Antibody Fv variants against an oxidoreductase from leotiomyceta

Target sequence: MSLPYQKVLLVGATSGIGAALADKLVENGTFVIAAGRRKENLDQFVAKHGNTKAAAAVVDILRLESIPEFAASIIKEHPDLDCVFLNAGV

Starting VH and VL, each numbered sequentially: VH: EVQLVESGGGLVQPGGSLRLSCAASGFTFRLSFMHWVRQAPGKGLEWVASIWVISGKTYYADSVKGRFTISADTSKNTAYLQMNSLRAEDTAVYYCARRAFDLIIDLRNLRIYWGQGTLVTVSS VL: DIQMTQSPSSLSASVGDRVTITCRASQSIGNSLAWYQQKPGKAPKLLIYSASSLQSGVPSRFSGSRSGTDFTLTISSLQPEDFATYYCQQYSYDNPPLTFGQGTKVEIK

Predicted structure:
């Protein structure tokens, strides 16, 4: 990536590498919409960083079939979204 | 290299049927939105149908709902357009088109790839 | 449904002219807009993607811009090979996936 993303939807943000990536992106000034199955983990992520730097969305990351519709709904709410990361072992 | 090769066009009488094929290569077919877009002689581009290959979810223009069916066969990396109850106004060049849905989707740099088109003529 | 209103439907211009073509989306589509050039008997050729990004191999005289839901294709100095029909196309993730403007035919004056 030669250009920094400003707003990222990160699918698979509540475990392992995904959670660490989400934290790192926020620390580097990227607004992160963290998405995953476990709402309480997402809420903790938003509470940690604040709602001016992070947001949460619940999604079943094992269901690739639902990702286009999910991304479309996020784009409606966040029209400045410039990247979607699928960190779900797809 | 992304390649989309349409086939199956031809001359057909009104009320008849045709099946168009779009053979795809150079990308991960199951991670694709596949589209059919048509252009009648002297007219603009008109979206016809789409399929999100991995889910099988389909979308149709109102002008073709109930008559056309889009489908995909992942074992053959091929999308299809089954066209039934054809009318004179369905006469057009039919293009297959593709948008990838990669693991990293850079929304600033989305791209659409097109096939060469196949001509369908509906005439008595 | 998202509608794209393209104008003008046709224009006449001379080699060297600056040409401007516009599209308006009926609702916000962000930067999910492409511009195509089409010559008779050929598939559409991508010129601009993401509203303002120039496709590889396309001459720099082509440019795109966005202001809200208004999009503009500009040809800074028209060349003989630029006489063609131009289409805008939205490709947001919403249903339907693809919507086209009606086209603008650019003709020799």
């Amino acid at each position: 990536m030669s250009l920094p993303y400003q707003k990222v939807l990160l699918v698979g943000a509540t475990s392992g590498i995904g959670a660490a990536l989400a934290d790192k992106l926020v620390e580097n000034g990227t607004f992160v919409i963290a998405a995953g199955r476990r709402k309480e983990n997402l809420d903790q992520f938003v509470a940690k960083h604040g709602n001016t730097k992070a947001a949460a969305a619940v999604v079943d990351i094992l269901r690739l079939e639902s990702i286009p519709e999910f991304a479309a709904s996020i784009i409606k709410e966040h029209p400045d979204l410039d990247c979607v990361f699928l960190n779900a072992g797809v | 290299e992304v390649q989309l090769v349409e086939s199956g066009g031809g001359l057909v009488q009104p009320g008849g049927s045709l099946r168009l094929s779009c053979a795809a290569s150079g990308f991960t077919f199951r991670l694709s939105f596949m589209h059919w877009v048509r252009q009648a002689p002297g007219k603009g581009l008109e979206w016809v149908a789409s399929i999100w290959v991995i889910s099988g979810k389909t979308y149709y223009a109102d002008s073709v709902k109930g008559r056309f069916t889009i489908s995909a066969d992942t074992s053959k990396n091929t999308a299809y357009l089954q066209m039934n109850s054809l009318r004179a106004e369905d006469t057009a060049v039919y293009y297959c088109a593709r948008r990838a849905f990669d693991l990293i989707i850079d929304l600033r740099n989305l791209r659409i790839y097109w096939g060469q088109g196949t001509l369908v003529t509906v005439s008595s | 449904d998202i509608q794209m209103t393209q104008s003008p439907s046709s224009l006449s211009a001379s080699v060297g002219d600056r040409v401007t073509i516009t599209c308006r989306a009926s609702q916000s589509i962000g930067n999910s807009l492409a511009w195509y050039q089409q010559k008779p008997g050929k598939a559409p050729k991508l010129l601009i993607y993401s509203a303002s990004s120039l496709q590889s191999g396309v001459p720099s005289r082509f440019s795109g811009s966005r202001s809200g839901t208004d999009f503009t294709l500009t040809i800074s100095s028209l060349q003989p090979e630029d006489f063609a029909t131009y289409y805008c196309q939205q490709y947001s993730y919403d249903n339907p996936p693809l919507t086209f403007g009606q086209g603008t035919k650019v003709e020799i004056k």

All structures and binding effects described here come from prediction, not measurement.

1. Lysine goes in place of VL Tyr93, in CDR-L3. The starting design has no reliable pose, so the tyrosine has no assignable contacts. The binder with this change is predicted to underperform the start, which remains the running best. The variant also lacks a reliable pose, leaving no structural explanation.

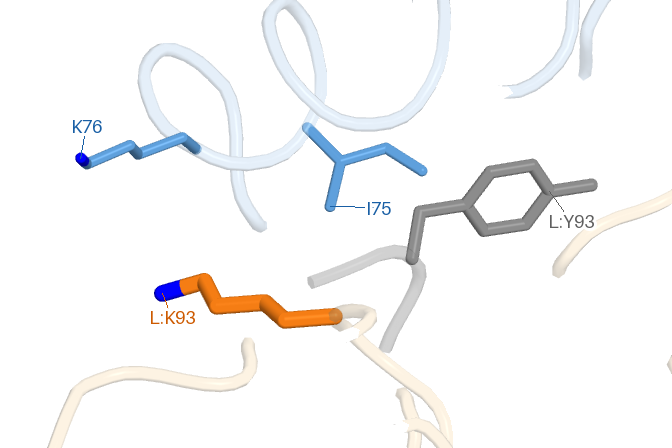
Lysine in place of VL Tyr93 near target Ile75 and Lys76, with the old side chain gray, the new one orange and target residues blue. Only one of the repeated predictions is pictured each time, with dashes for its possible hydrogen bonds; some don't hold up in repeat predictions, and the text doesn't count them.

2. CDR-H3 takes tryptophan in place of VH Leu103 and tyrosine in place of VH Arg108, neither of which has known contacts. After these changes, the binder is predicted to bind more loosely, and both are dropped. The two aromatic rings bring no dependable pose, and their effects cannot be separated.

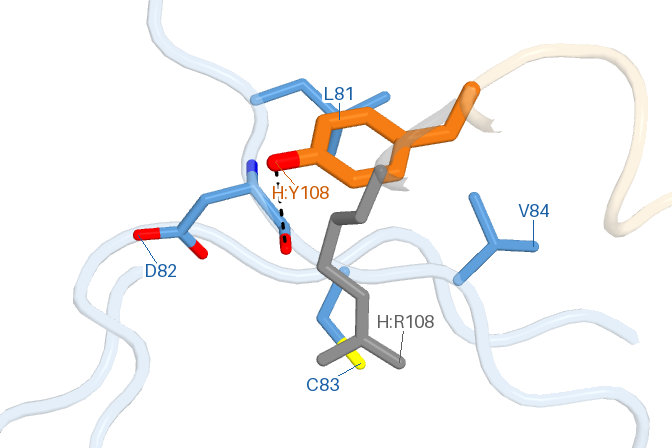
Tyrosine in place of VH Arg108, with target Leu81 through Val84.

3. CDR-L3 takes leucine in place of VL Asp94, whose contacts are also unknown. The change is predicted to be highly favorable for binding, and the variant becomes the running best. A credible pose emerges, with Leu94 just grazing Ala71 on a target helix. So light a contact hardly explains the gain; removing a charge that is costly to bury beside a nonpolar surface may matter more.

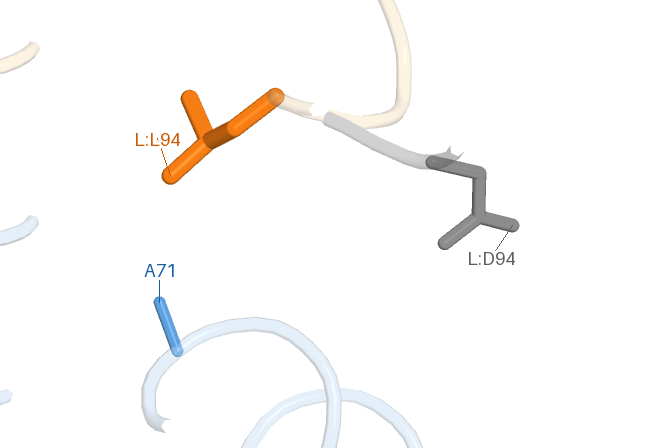
Leucine in place of VL Asp94, with target Ala71.

4. This variant has glutamate in place of VH Arg30 (CDR-H1) and aspartate in place of VH Lys57 (CDR-H2). The arginine brushes target Leu64, and the lysine forms a salt bridge with target Glu69. The pair is predicted to weaken binding greatly and is discarded. No reliable pose survives. Repulsion from the helix carrying Glu65 and Glu69 is plausible, though neither charge reversal is tested alone.

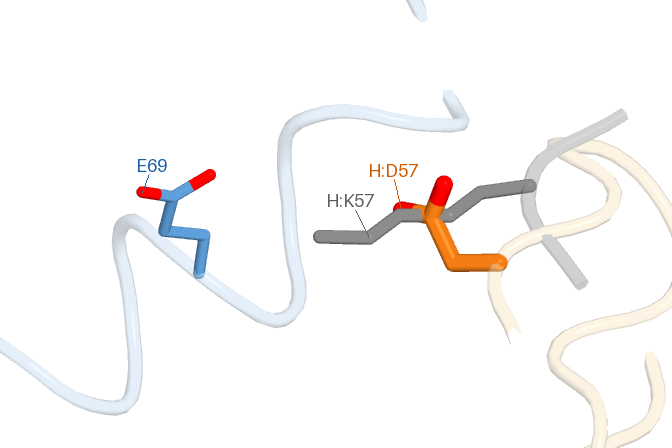
Aspartate in place of VH Lys57, with target Glu69.

5. CDR-H3 takes phenylalanine in place of VH Leu107, which rests against target Ile75, Leu81, Asp82 and Val84 and shares a backbone hydrogen bond with Asp82. For predicted binding, the change is very harmful, so leucine stays. Phenylalanine keeps all those contacts, and VL Tyr93 gains one with Ile75. The contacts do not explain the loss, though the rigid ring may fit this hollow poorly.

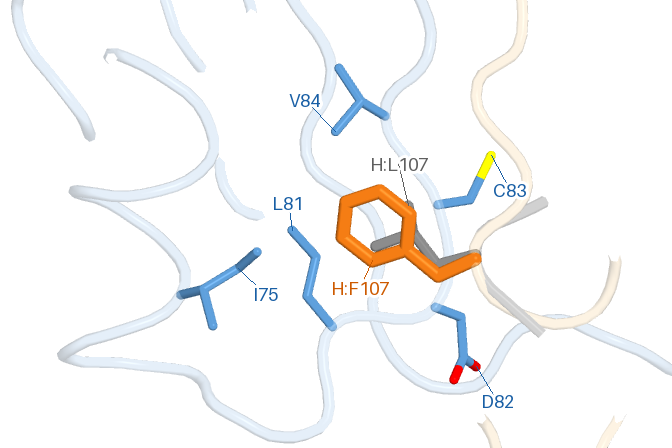
Phenylalanine in place of VH Leu107, with target Ile75, Leu81, Asp82 and Val84.

6. Threonine goes in place of VH Lys57, the partner of target Glu69, and arginine in place of VL Tyr93, which has no stable contact. The model estimates that the pair boosts binding, making this the running best. Thr57 gives up the salt bridge and only skims target Glu65, Arg93 finds no lasting partner, and VH Trp52 leaves Glu65. These contacts do not account for the gain, but the salt bridge appears dispensable.

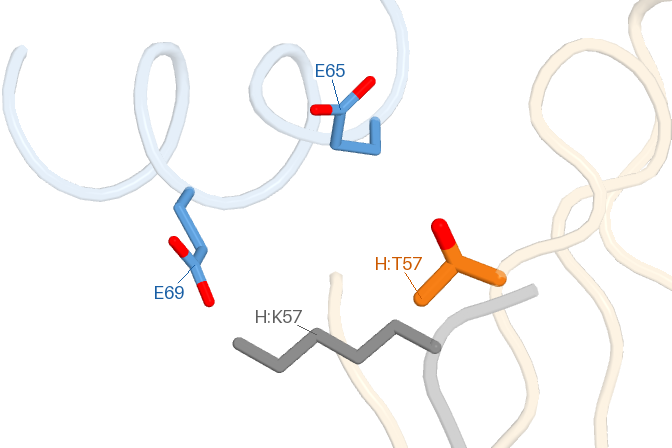
Threonine in place of VH Lys57, with target Glu65 and Glu69.

7. The changes are phenylalanine in place of VH Leu31 (CDR-H1) and methionine in place of VL Ser92 (CDR-L3), both at positions without steady target contact. The binder with them is predicted to roughly match the running best and does not replace it. Phe31 meets target Val90, Met92 meets Lys76, and VH Thr57 settles against Glu65, while VH Ile104 loses Tyr5. The gains and the loss may offset each other.

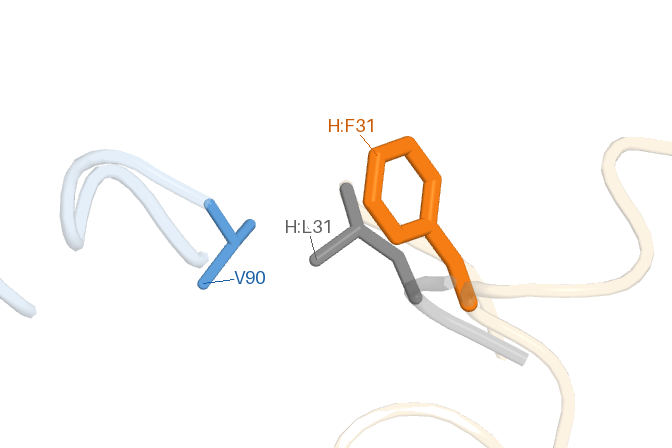
Phenylalanine in place of VH Leu31, with target Val90.

8. Asparagine goes in place of VH Arg108, and tyrosine in place of VL Leu94. The arginine hydrogen-bonds to the backbone of target Leu3 and lies against Tyr5 and Asp82; the leucine lightly touches target Pro68, Ala71, Ala72 and Ile75. After these changes, the binder is expected to bind far more loosely, and neither is kept. The pose becomes uncertain. Asparagine may be too short to reach Leu3, or tyrosine too bulky beside the helix.

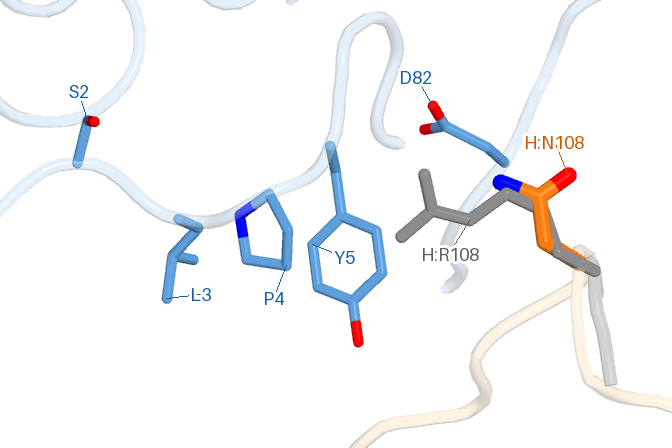
Asparagine in place of VH Arg108, with target Leu3, Tyr5 and Asp82.

9. This variant has lysine in place of VH Thr57, which skims target Glu65, and methionine in place of VL Ser92, which has no steady contact. The pair is predicted to be favorable for binding, and the variant becomes the running best, retaining VL Arg93 and Leu94. The restored lysine lies against Glu65, and Met92 now reaches target Ile75. In VH, Trp52 gains target Leu86, Leu103 gains Val90 and Leu107 gains Cys83, while Arg30 loses a hydrogen bond to the Val90 backbone. Broader nonpolar packing may explain the gain, but neither change can take sole credit.

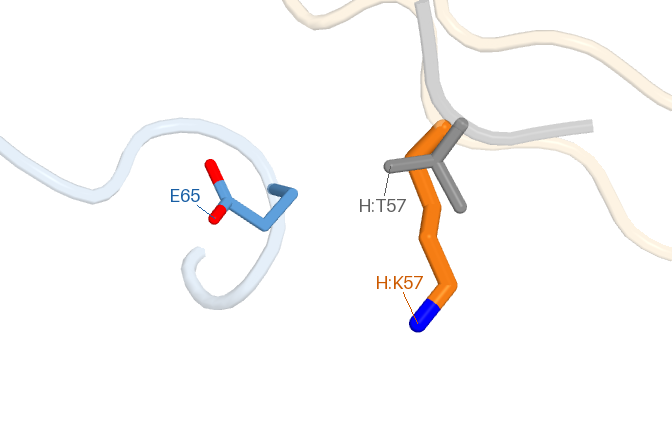
Lysine in place of VH Thr57, with target Glu65.

10. CDR-H3 takes phenylalanine in place of VH Asp106 and serine in place of VH Leu107. The aspartate rests on target Tyr5, while the leucine contacts Ile75 and Leu81 through Val84 and bonds to the Asp82 backbone. The pair is predicted to weaken binding sharply and is dropped. No trustworthy pose remains. A small polar serine probably leaves the leucine's hollow unfilled, though Phe106 may also contribute.

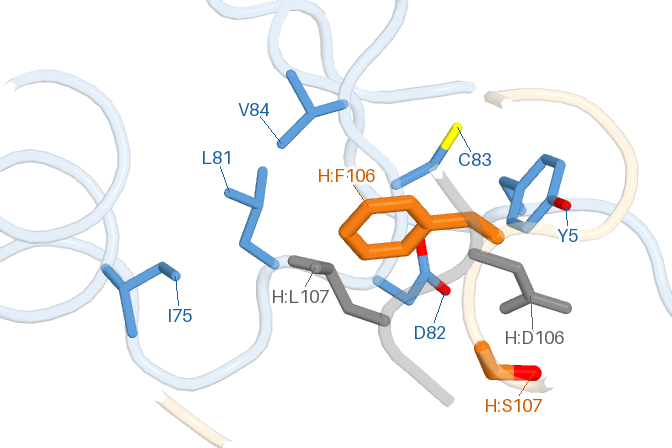
Phenylalanine in place of VH Asp106 and serine in place of VH Leu107, with target Tyr5, Ile75 and Leu81 through Val84.

11. Phenylalanine goes in place of VH Ile105, a CDR-H3 residue that sits against Val84 and Leu86 on the target's strand and shares a backbone hydrogen bond with Val84. For predicted binding, the change is severely harmful, and isoleucine stays. Phenylalanine keeps both interactions with Val84 but loses Leu86. VH Trp52 also loses Leu86, and VH Leu31 and Ile54 lose Val90, suggesting that isoleucine's compact, branched shape lets neighboring side chains close around the target.

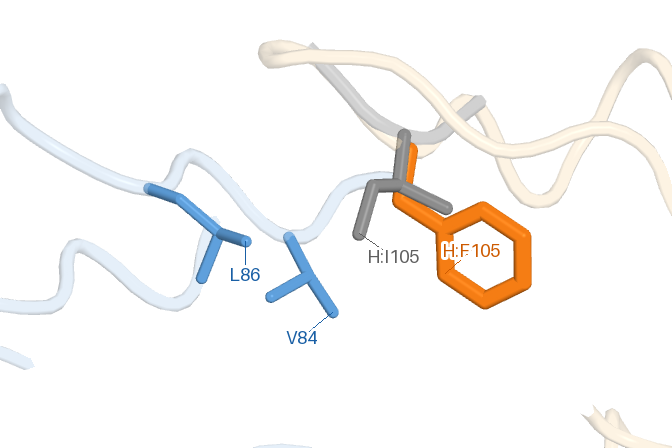
Phenylalanine in place of VH Ile105, with target Val84 and Leu86.

12. CDR-H2 takes alanine in place of VH Ser55, which lies against target Leu64 and Glu65. The model estimates essentially no change in binding, so serine is retained. Alanine keeps both contacts, although VH Ile54 loses Leu64. The serine hydroxyl seems to add little here.

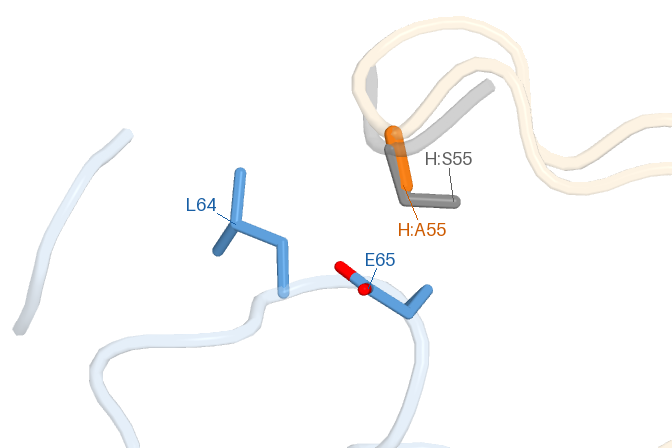
Alanine in place of VH Ser55, with target Leu64 and Glu65.

13. Histidine goes in place of VH Asp106, which rests on target Tyr5. The binder with this change is predicted to fall far short of the running best and is set aside. Histidine keeps the Tyr5 contact and adds a hydrogen bond, but the pose shifts: in VH, Trp52 loses target Leu86, Lys57 loses Glu65 and Ile104 loses Tyr5. The new bond apparently cannot compensate for disturbed packing elsewhere.

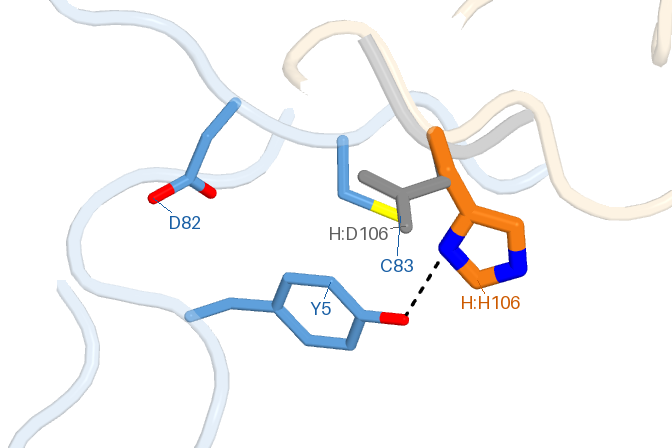
Histidine in place of VH Asp106, with target Tyr5, Asp82 and Cys83.

14. The change is alanine in place of VH Leu103, which touches target Val90 and shares a backbone hydrogen bond with Leu86. After it, the binder is predicted to bind more loosely, so leucine stays. The backbone bond survives, but alanine cannot reach Val90, and VH Trp52 loses Leu86. VL Leu94 gains Ile75, which seems insufficient to replace the lost nonpolar packing.

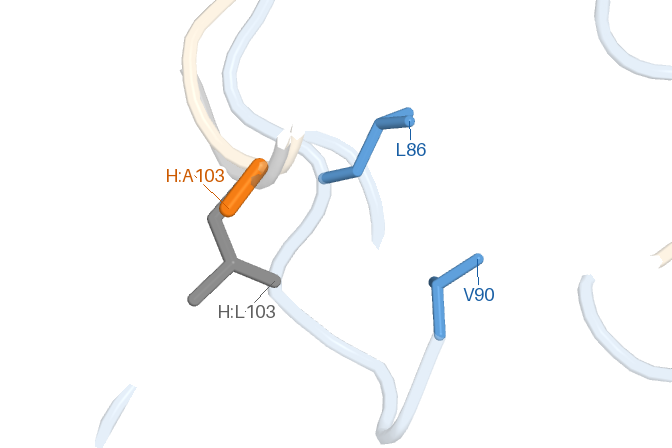
Alanine in place of VH Leu103, with target Leu86 and Val90.

15. Glutamate goes in place of VH Asp106, beside target Tyr5, and histidine in place of VH Leu107, which occupies the hollow lined by Ile75 and Leu81 through Val84. The pair is predicted to be very unfavorable for binding and is discarded. The variant has no dependable pose. A polar ring may suit that hollow badly, and the longer acid may disturb the loop; either could be responsible.

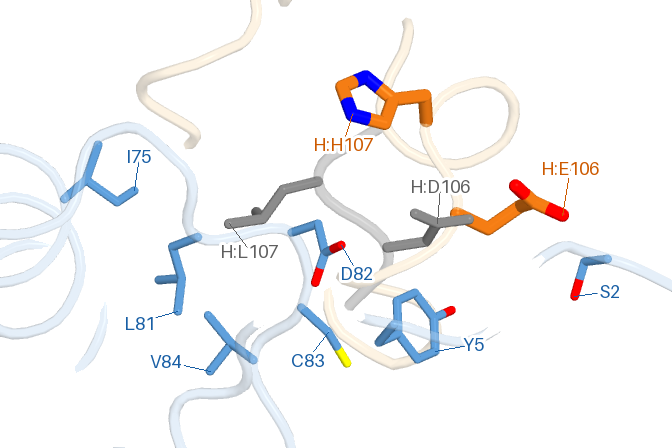
Glutamate in place of VH Asp106 and histidine in place of VH Leu107, with target Tyr5, Ile75 and Leu81 through Val84.

16. CDR-H1 takes alanine in place of VH Arg30 and glutamine in place of VH Leu31. In the running best, the arginine grazes target Val90 and the leucine now packs against it. The pair is predicted to weaken binding substantially and is not kept. Neither new residue holds a target contact, and VH Ile104 loses Tyr5, although VH Asp106 gains a hydrogen bond to Tyr5 and VL Leu94 gains Ile75. Uncovering Val90 is a plausible cause.

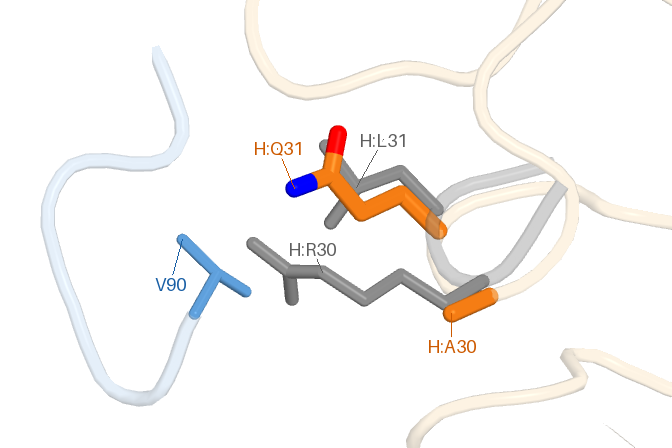
Alanine in place of VH Arg30 and glutamine in place of VH Leu31, with target Val90.

17. This variant has glutamate in place of VH Asp106, which touches target Tyr5, and arginine in place of VL Asn95, which lies against target Pro68 and Glu69 from CDR-L3. For predicted binding, the pair is very harmful, and both changes are dropped. The binder adopts a different pose, with Glu106 lacking steady contact and Arg95 forming a salt bridge to target Asp82. That bridge apparently does not make up for abandoning the earlier arrangement.

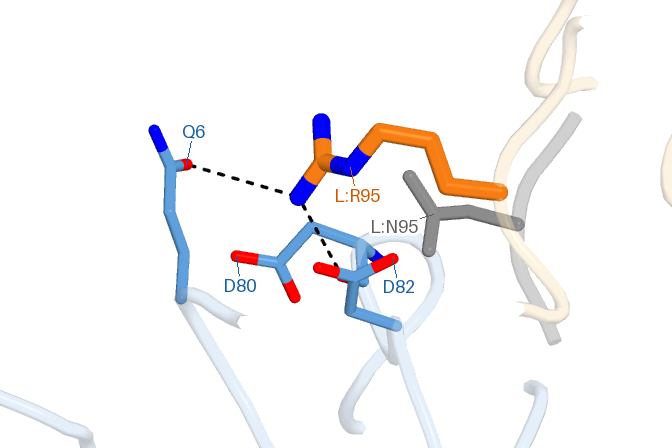
Arginine in place of VL Asn95, with target Gln6, Asp80 and Asp82.

18. Methionine goes in place of VH Ile105, which contacts target Val84 and Leu86 and bonds to the Val84 backbone. The model estimates that it greatly diminishes binding, so isoleucine stays. Methionine holds Val84 and the backbone bond but loses Leu86, while VH Trp52 loses Leu64, Ile67 and Leu86; VL Leu94 gains Ile75. As with phenylalanine, being nonpolar seems insufficient without isoleucine's shape.

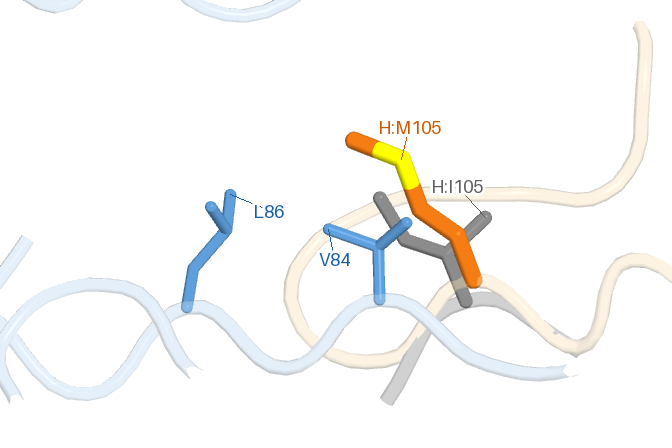
Methionine in place of VH Ile105, with target Val84 and Leu86.

The overall best is variant 9, which has a confidently modelled interface and is predicted to bind far better than the start. It carries VL Met92, Arg93 and Leu94, with VH back at its starting sequence.

Final design: VH: EVQLVESGGGLVQPGGSLRLSCAASGFTFRLSFMHWVRQAPGKGLEWVASIWVISGKTYYADSVKGRFTISADTSKNTAYLQMNSLRAEDTAVYYCARRAFDLIIDLRNLRIYWGQGTLVTVSS VL: DIQMTQSPSSLSASVGDRVTITCRASQSIGNSLAWYQQKPGKAPKLLIYSASSLQSGVPSRFSGSRSGTDFTLTISSLQPEDFATYYCQQYMRLNPPLTFGQGTKVEIK

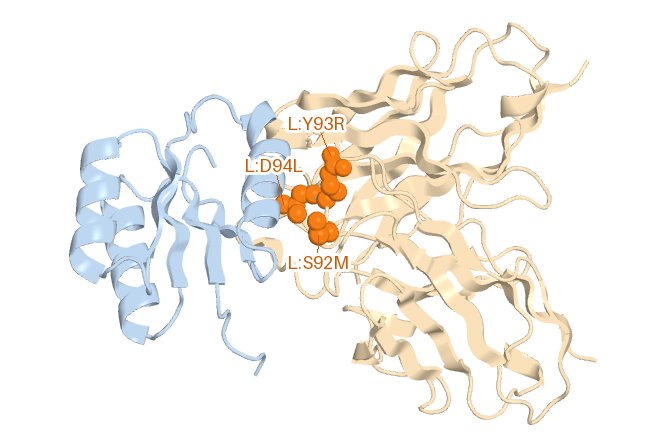
The whole final complex, with the target pale blue, the binder pale orange and side chains that differ from the start as orange spheres.

For this target, the predictions favor a CDR-H3 that runs along the exposed strand, with backbone hydrogen bonds from VH Leu103, Ile105 and Leu107 to target Leu86, Val84 and Asp82. They favor branched aliphatic side chains at all three positions: leucine long enough to reach Val90, isoleucine against Val84 and Leu86, and leucine in the hollow by Ile75 and Leu81. VH Ile104, Asp106 and Arg108 meet target Tyr5. Every variant replacing Asp106 or Arg108 is predicted to bind worse, though only histidine at 106 is tested alone.

Around this core, the favored design packs VH Trp52 against target Leu64, Ile67, Pro68 and Leu86, and covers Val90 with VH Leu31 and Ile54. VH position 55 accepts serine or alanine, while VH Lys57 and Tyr59 meet the acidic helix at Glu65 and Glu69. In VL, leucine in place of Asp94 gives the only predicted gain traceable to one change, and Met92 and Asn95 lie against the target helix.

The predictions argue against phenylalanine at VH 105 or 107, methionine at 105 and alanine at 103. Less certainly, because the changes come in pairs, they disfavor polar residues at VH 31 or 107 and acids at VH 30 and 57. They also argue against accepting a new hydrogen bond or salt bridge at the cost of the pose and its nonpolar packing.